Reading a nanobody interface on a TonB C-terminal domain

The surface we are looking at combines a stretch of helix, an exposed strand and the loop beside them, with hydrophobic side chains lying between. It belongs to a TonB C-terminal domain-containing protein from Flavobacterium, and our binder is a nanobody that covers it largely with CDR2. Every structure and outcome here is a computed view of the interface, and none is a laboratory measurement.

The target sequence: MQNFLFLAIALFAFQMVSAQESTNVQDETIYYTADLEVRPEFYGGMAIFIKFIGTNYQVPDVKNLNGKVLVTFVVEKDGSLTNFKVRKDLGYGTGDEAIRVLKLSPKWKPGVLNGKNVRCAYSLPINVMGKL

The starting nanobody: QVQLVESGGGLVQAGGSLRLSCAASGSISRFGWLGWYRQAPGKQRELVAVIYNRRLKFYADSVEGRSTISSDNAKNTVYLQLSSLKPEDTAVYYCNAEGPEDDTDSEDKDYWGQGTQVTVSS

Backbone model:
Amino acid sequence: MQNFLFLAIALFAFQMVSAQESTNVQDETIYYTADLEVRPEFYGGMAIFIKFIGTNYQVPDVKNLNGKVLVTFVVEKDGSLTNFKVRKDLGYGTGDEAIRVLKLSPKWKPGVLNGKNVRCAYSLPINVMGKL
Amino acid sequence: QVQLVESGGGLVQAGGSLRLSCAASGSISRFGWLGWYRQAPGKQRELVAVIYNRRLKFYADSVEGRSTISSDNAKNTVYLQLSSLKPEDTAVYYCNAEGPEDDTDSEDKDYWGQGTQVTVSS
């Protein structure tokens, strides 16, 4: 009965009809950058993004701290960043610091597929060079 | 004024490796931004790799996992190691240095080399 109330618009059977399958159903699909027509991008491009990270990222004062910090997140349809996860950490708060910095970010240009803004998974490796 | 001179480019087979060098005429330790860019025919110049404040490194997605940027302050030289080279890596590679970390927008401290050609044959 409840499904019938949605059947005229967005039910799975109606999704077979056209690209209209998303009109009444919130599209929660997260795409990868390789699948997009337009990749999500920090306004001003990669160099400006790196300067944004570098200006804000506080590296711990720990000798011989070398390696990769890897964080993933979602660039939303409106360009906001969500769903932060630390995938690789060096300890000493290096992963949490990456998330803190990313939460300071302005909205990005969202990814585009089939002429529409889409949610996109993004991987950010930050390679830390320690002091000796 | 600092001069930057790239070397190490050339013709290489796909799957091969190259090490690019950027020799500076002065101290590189004062630059907060030491980077490599490239420009392929018909394309805009793009960032390849950077050392930020001698503490952080970043790589373009296209070379992540198969490139290493490094520096030797005693030799005033910045290096870019490229491996698993692809025809898409064919470009002129430029070395870039930008001023102190708190003055990254100074026009007088933005230095570029003349470039070194890398050609990757299939």
């Amino acid at each position: 009965m409840q499904n019938f109330l949605f059947l005229a618009i967005a039910l799975f059977a109606f999704q077979m009809v056209s690209a209209q399958e998303s009109t009444n159903v919130q599209d929660e699909t997260i795409y990868y950058t390789a699948d997009l027509e337009v990749r999500p991008e920090f306004y001003g491009g990669m160099a400006i993004f790196i300067k944004f990270i570098g200006t804000n990222y506080q590296v711990p004062d720990v000798k011989n701290l070398n390696g990769k910090v890897l964080v993933t997140f979602v660039v939303e349809k409106d360009g906001s960043l969500t769903n932060f996860k630390v995938r690789k950490d060096l300890g000493y708060g290096t992963g949490d610091e990456a998330i803190r910095v990313l939460k300071l970010s302005p909205k990005w240009k969202p990814g585009v597929l089939n002429g529409k803004n889409v949610r996109c998974a993004y991987s950010l490796p930050i390679n830390v060079m320690g002091k000796l | 004024q600092v001069q930057l001179v790239e070397s190490g480019g050339g013709l290489v087979q796909a799957g091969g490796s190259l090490r690019l060098s950027c020799a500076a005429s002065g101290s590189i330790s004062r630059f907060g931004w030491l980077g490599w860019y490239r420009q392929a025919p018909g394309k805009q110049r793009e960032l390849v790799a950077v050392i930020y404040n001698r503490r952080l490194k970043f790589y373009a997605d296209s070379v992540e996992g198969r490139s290493t940027i490094s520096s030797d302050n005693a030799k005033n030289t910045v290096y870019l190691q490229l491996s698993s080279l692809k025809p898409e890596d064919t470009a002129v590679y430029y070395c870039n240095a930008e001023g102190p970390e708190d003055d990254t927008d100074s026009e007088d401290k933005d230095y570029w080399g003349q470039g070194t050609q890398v050609t990757v044959s299939s």

Numbering runs sequentially along each chain, not by an antibody scheme. Each round changes the running best, initially this nanobody, and is compared with it.

Round 1. We change Leu56 to Thr in CDR2, where leucine rests against the target's Tyr57, Val59 and Val128. Swapping in threonine is predicted to leave a far weaker binder, with no reliable docking. A short, polar side chain probably serves this oily patch poorly. We keep leucine.

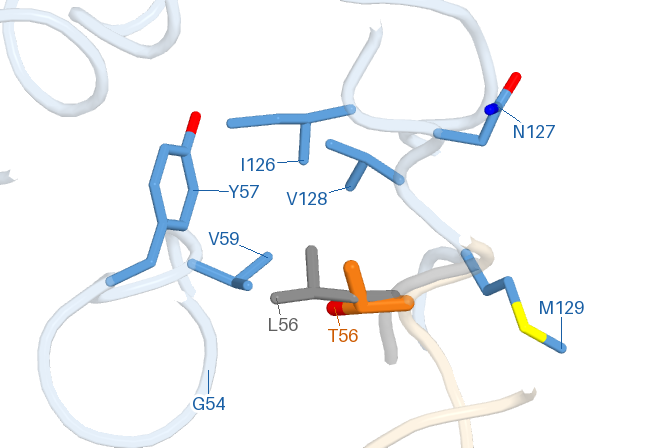
Leu56 to Thr, overlaid on the earlier pose near target Tyr57, Val59 and Val128, with the old side chain gray, the new orange and the target blue. Each close-up shows one of several predicted models, with close polar atoms joined by dashes; the description keeps to bonds found in a majority of the models.

Round 2. Next door, we change Lys57 to Ser. The lysine's backbone hydrogen-bonds with target Asn127, and the residue touches target Met129. Our model estimates that serine boosts binding, making this the running best. Those contacts persist and do not explain the gain; perhaps a backbone pairing needs no long, flexible side chain.

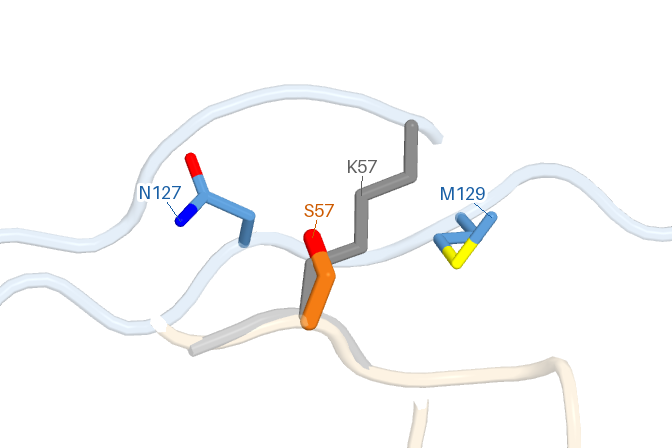
Lys57 to Ser beside target Asn127 and Met129.

Round 3. We change Arg54 to Tyr and Leu56 to Trp. The arginine only grazes target Met129, while the leucine occupies its hydrophobic patch. The computed verdict is sharply reduced binding, without a settled pose. Tryptophan may be too bulky, though we cannot separate the two changes.

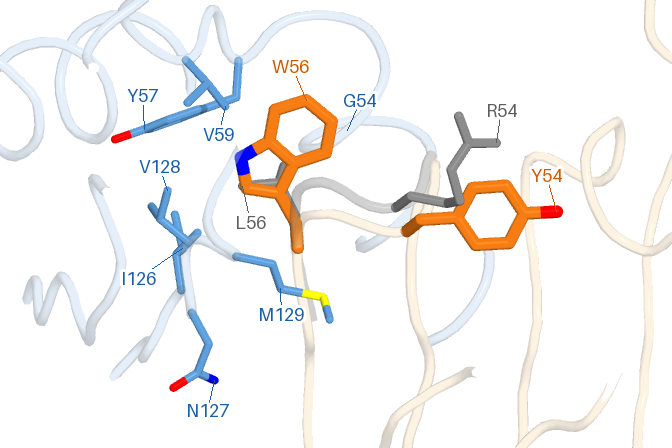
Arg54 to Tyr and Leu56 to Trp, overlaid on the earlier pose near target Tyr57, Val59 and Met129.

Round 4. We change Arg55 to Ile, Leu56 to Tyr and Tyr59 to Gln. Arg55 hydrogen-bonds to the target's Met129 backbone and lies against its Val59 and like-charged Lys131. Leu56 fills its patch, and Tyr59 touches target Asn127. Per the model, the trio probably lowers affinity greatly. No dependable complex emerges, and any of the three could be responsible.

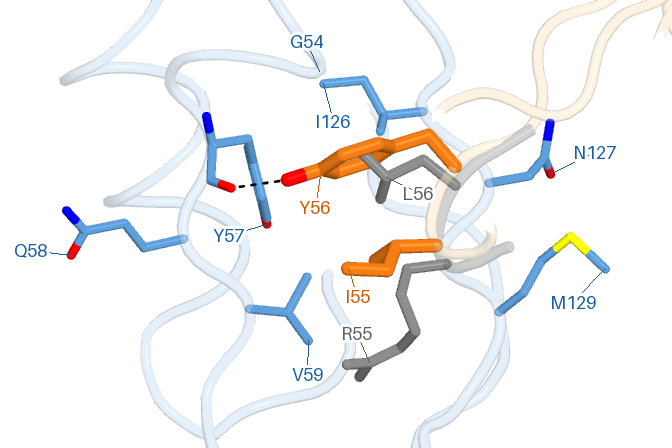
Arg55 to Ile and Leu56 to Tyr near target Tyr57, Val59 and Met129.

Round 5. We return to Leu56 to Thr, now alongside Ser57, with leucine still against target Tyr57, Val59 and Val128. Modeling suggests that the binder loses much of its affinity, and its placement is again uncertain. The neighboring serine apparently cannot make up for the lost hydrophobic surface.

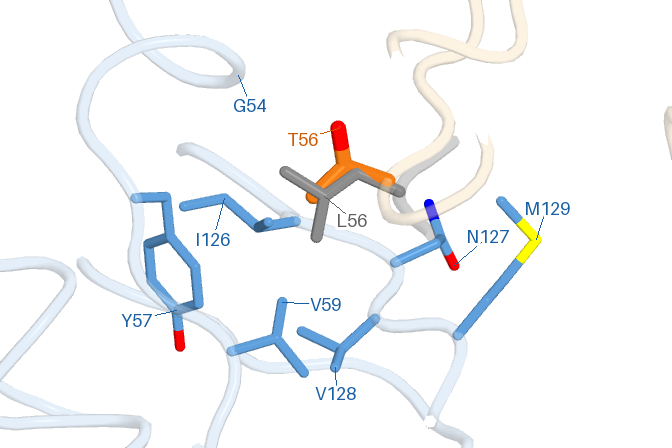
Leu56 to Thr among target Tyr57, Val59 and Val128.

Round 6. We change Phe58 to Gly in CDR2, removing a ring that sits against target Ile50, Ile53 and Ile126. This appears to impair predicted binding severely. Glycine scarcely reaches Ile50. The binder's Tyr52 picks up contact with target Ile50 and Ile53 but loses its hydrogen bond to Thr55. The ring likely fills a hollow between helix and strand.

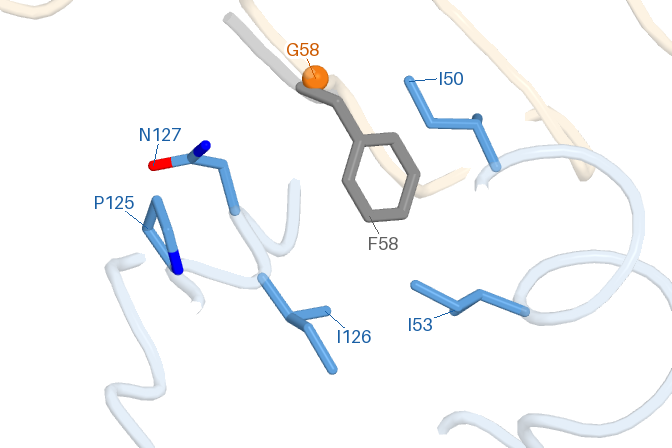
Phe58 to Gly near target Ile50, Ile53 and Ile126.

Round 7. We change Arg55 to Trp, replacing the residue that meets target Val59, Met129 and Lys131. The swap is expected to leave a much weaker binder. Tryptophan keeps the backbone pairing with Met129 but loses the other hydrogen bond. It also takes over target Tyr57, Val59 and Val128 from the binder's Leu56, so the large ring probably displaces a better-fitting neighbor.

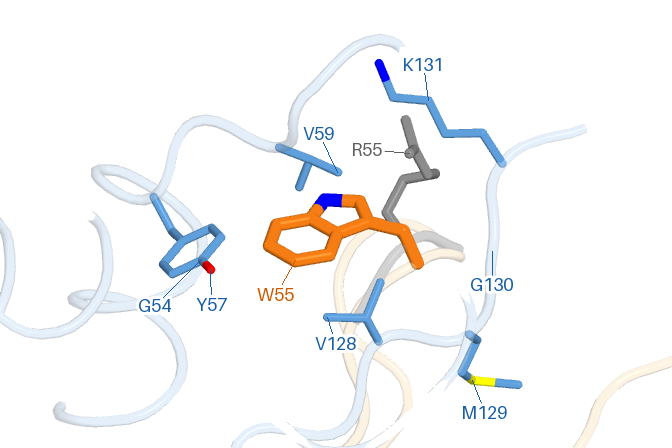
Arg55 to Trp near target Tyr57, Val59, Val128 and Met129.

Round 8. We change Ser57 to Thr, adding a methyl group where serine pairs with target Asn127 and touches Met129. Our model estimates that this diminishes binding. The contacts look the same and offer no explanation, although branching close to the backbone may fit awkwardly.

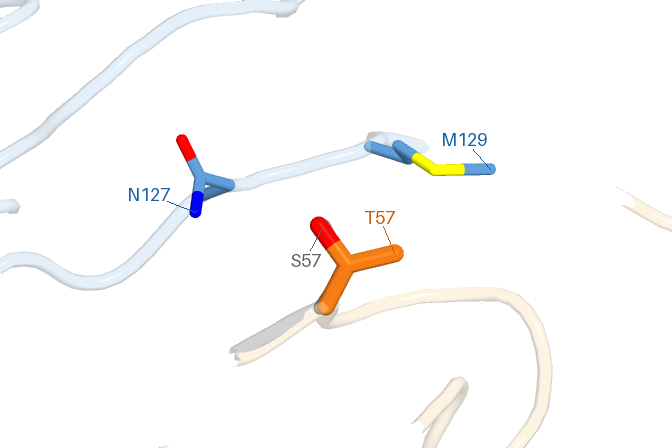
Ser57 to Thr beside target Asn127 and Met129.

Round 9. We change Tyr52 to Glu, Arg55 to Lys and Phe58 to Thr. In CDR2, Tyr52 lies on target Lys51 and Gly54 and hydrogen-bonds to Thr55; Arg55 holds the target's Met129 backbone, and Phe58 its isoleucine cluster. The predicted verdict is greatly reduced binding, with no convincing pose. Losing two aromatic rings together is a plausible cause.

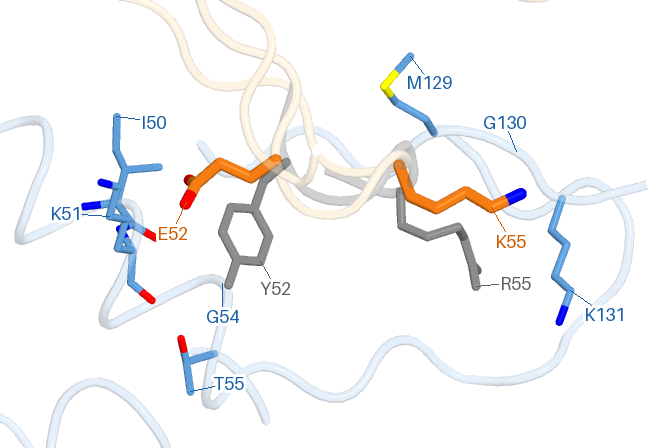
Tyr52 to Glu and Arg55 to Lys, overlaid on the earlier pose near target Lys51, Thr55 and Met129.

Round 10. We change Phe58 to Val at the target's isoleucines, and Glu98 to Leu in CDR3, where glutamate forms a salt bridge with target Lys51. Per the model, affinity probably falls steeply, and the docking is unresolved. Valine may underfill the hollow, and leucine cannot pair with a charge.

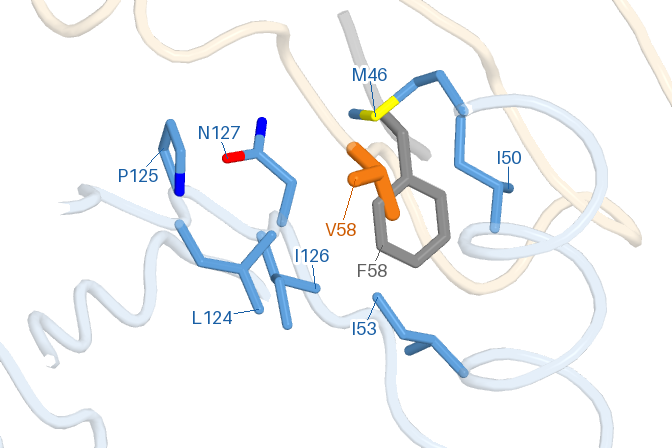
Phe58 to Val near target Ile50, Ile53 and Ile126.

Round 11. We change Ser57 to Trp, again opposite target Asn127 and Met129. Modeling suggests that the binder loses affinity. Tryptophan keeps the backbone bonds and adds packing on target Asn127 and Val128, while Arg55 gains a salt bridge to target Asp61. But the binder's Ile51 leaves target Met129, and Tyr52 loses its bond to target Thr55. The bulk may unsettle the loop.

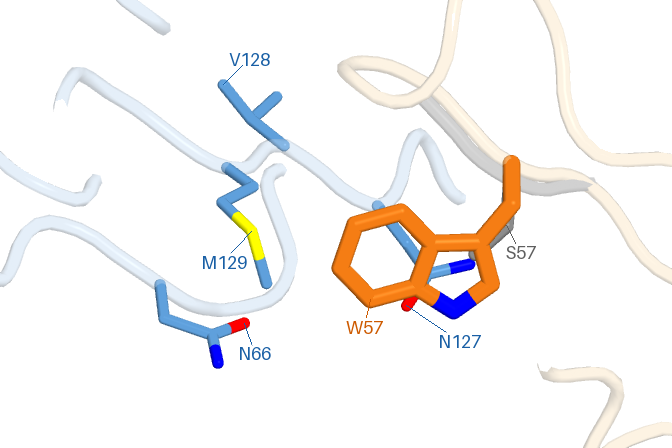
Ser57 to Trp beside target Asn127, Val128 and Met129.

Round 12. We change Ser57 to Ala, Phe58 to Ile and Glu98 to Asp. The originals meet the target's Asn127, isoleucine cluster and Lys51, respectively. Together these appear to impair modeled binding badly, leaving no trustworthy pose. Each is chemically modest, but the missing ring or the shorter acid may matter.

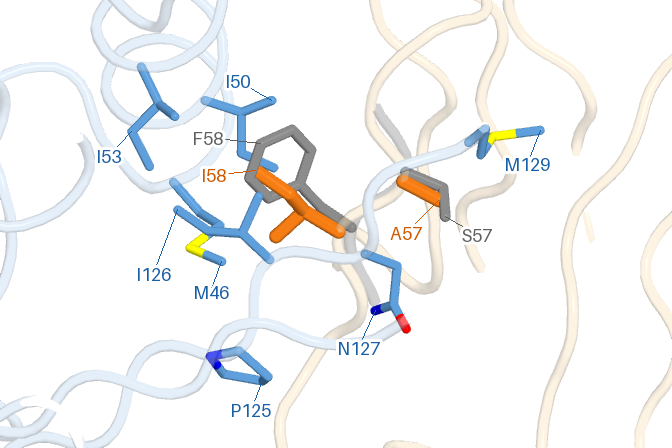
Ser57 to Ala and Phe58 to Ile near target Ile50, Ile53, Ile126 and Asn127.

Round 13. We change Gly32 to Asp in CDR1, Ser57 to Thr, and Asp103 to Tyr in CDR3. Only the serine has steady target contacts, at Asn127 and Met129. These swaps are predicted to leave a far weaker binder. Contacts at all three positions are unchanged. Threonine alone cost less, so the others may contribute in ways the contacts do not reveal.

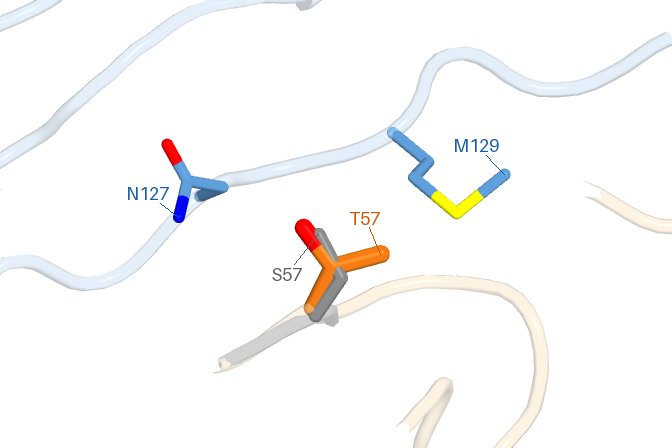
Ser57 to Thr, with target Asn127 and Met129.

Round 14. Within CDR2, we change Ile51 to Phe, Arg55 to Lys and Tyr59 to Glu. The first two meet target Met129, and the tyrosine meets target Asn127. Our model estimates heavily diminished binding. Phenylalanine still touches Met129, but lysine keeps only the backbone pairing there, Ser57 loses its Met129 contact, and glutamate hardly reaches Asn127. The grip on the strand probably loosens.

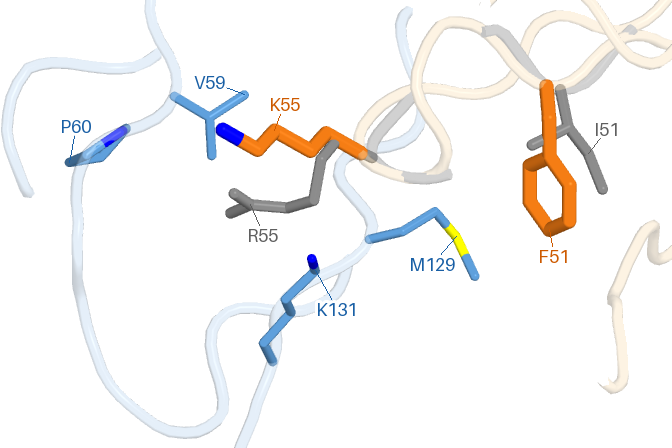
Ile51 to Phe and Arg55 to Lys near target Val59, Met129 and Lys131.

Round 15. We change Tyr52 to Lys on the target's helix, Leu56 to Phe at the hydrophobic patch, and Thr104 to Ala in CDR3, where there is no steady contact. The computed verdict is much reduced binding. Lysine retains only target Gly54, and phenylalanine shifts to target Ile53, Gly54 and Ile126. Neighboring contacts rearrange too, suggesting that the binder sits differently.

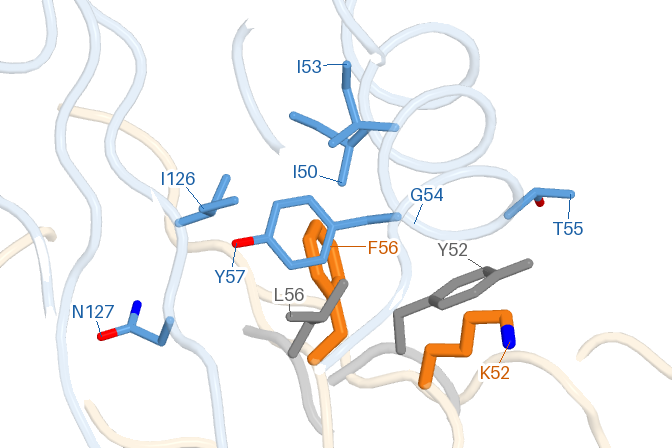
Tyr52 to Lys and Leu56 to Phe near target Ile53, Gly54 and Ile126.

Round 16. In CDR3, we change Gly99 to Leu and Asp110 to Asn; neither original steadily touches the target. Per the model, the pair probably boosts affinity, and it joins the running best. The new residues make no steady contact either, so the interface cannot tell us why. An effect on loop shape is possible.

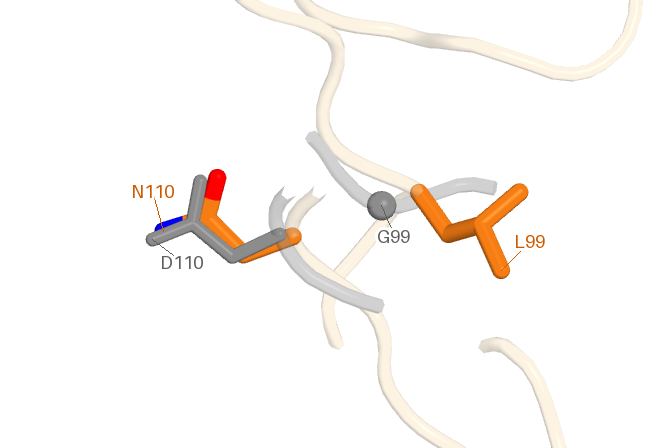
Gly99 to Leu and Asp110 to Asn, with no target residue close enough to draw.

Round 17. We change Tyr52 to Phe, Leu56 to Ile and Phe58 to Asp, at the target's helix, hydrophobic patch and isoleucine cluster, respectively. Modeling suggests a large loss of affinity, with no clear binding arrangement. A charge among isoleucines is the likeliest culprit, though nothing here isolates it.

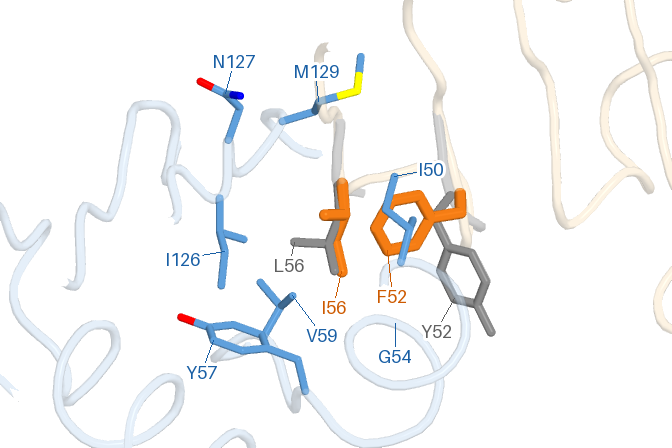
Tyr52 to Phe and Leu56 to Ile, overlaid on the earlier pose near target Gly54, Tyr57 and Val59.

Round 18. We change Gly32 to Asp, Tyr52 to Trp and Arg54 to Gly. The glycine has no steady contact, the tyrosine meets target Lys51, Gly54 and Thr55, and the arginine brushes target Met129. The combination appears to improve predicted binding, and we keep it. Tryptophan stays on Lys51 and Gly54, now hydrogen-bonding to the Gly54 backbone instead of Thr55, and the binder's Leu56 also reaches target Ile126. A broad ring may suit the flat spot a helical glycine leaves, but the three changes share the credit.

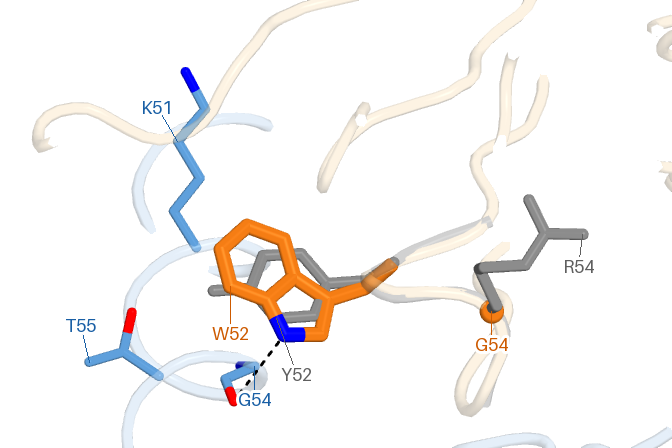
Tyr52 to Trp and Arg54 to Gly near target Lys51, Gly54 and Thr55.

That gives us the best design overall, carrying the changes from rounds 2, 16 and 18. It is predicted to bind far better than the start, through a confidently modeled interface.

The final sequence: QVQLVESGGGLVQAGGSLRLSCAASGSISRFDWLGWYRQAPGKQRELVAVIWNGRLSFYADSVEGRSTISSDNAKNTVYLQLSSLKPEDTAVYYCNAELPEDDTDSEDKNYWGQGTQVTVSS

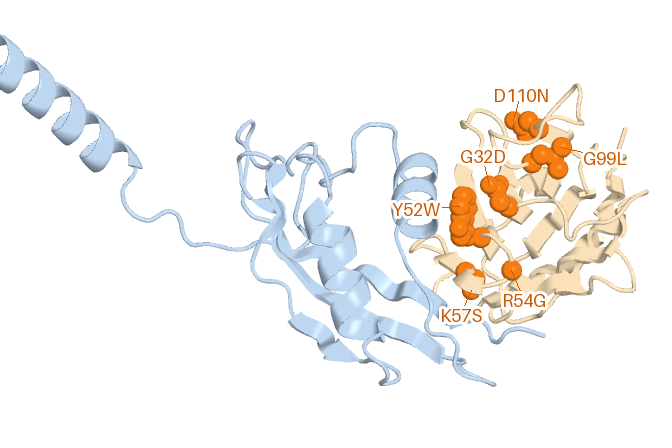
The final complex, target pale blue and binder pale orange, with side chains that differ from the start as orange spheres.

So what does this target want? The predictions favor two hydrophobic anchors: the binder's Leu56 against target Tyr57, Val59, Ile126 and Val128, and its Phe58 against target Ile50, Ile53 and Ile126. Along the strand, they favor Arg55 bonding to target Met129, and a small serine at 57 pairing its backbone with target Asn127. On the helix, they favor Trp33 beside an aromatic hydrogen-bond donor at 52. Around the edge, the binder's Asp61, Glu64 and Glu98 form salt bridges with target Arg39, Lys68 and Lys51, although none is tested alone.

The predictions argue against shrinking either anchor, placing tryptophan at 55, or adding branching or bulk at 57. Every design that replaces Leu56 or Phe58 is computed to bind far worse, even when the replacement is hydrophobic, so this surface seems to ask for the right shape as well as the right chemistry.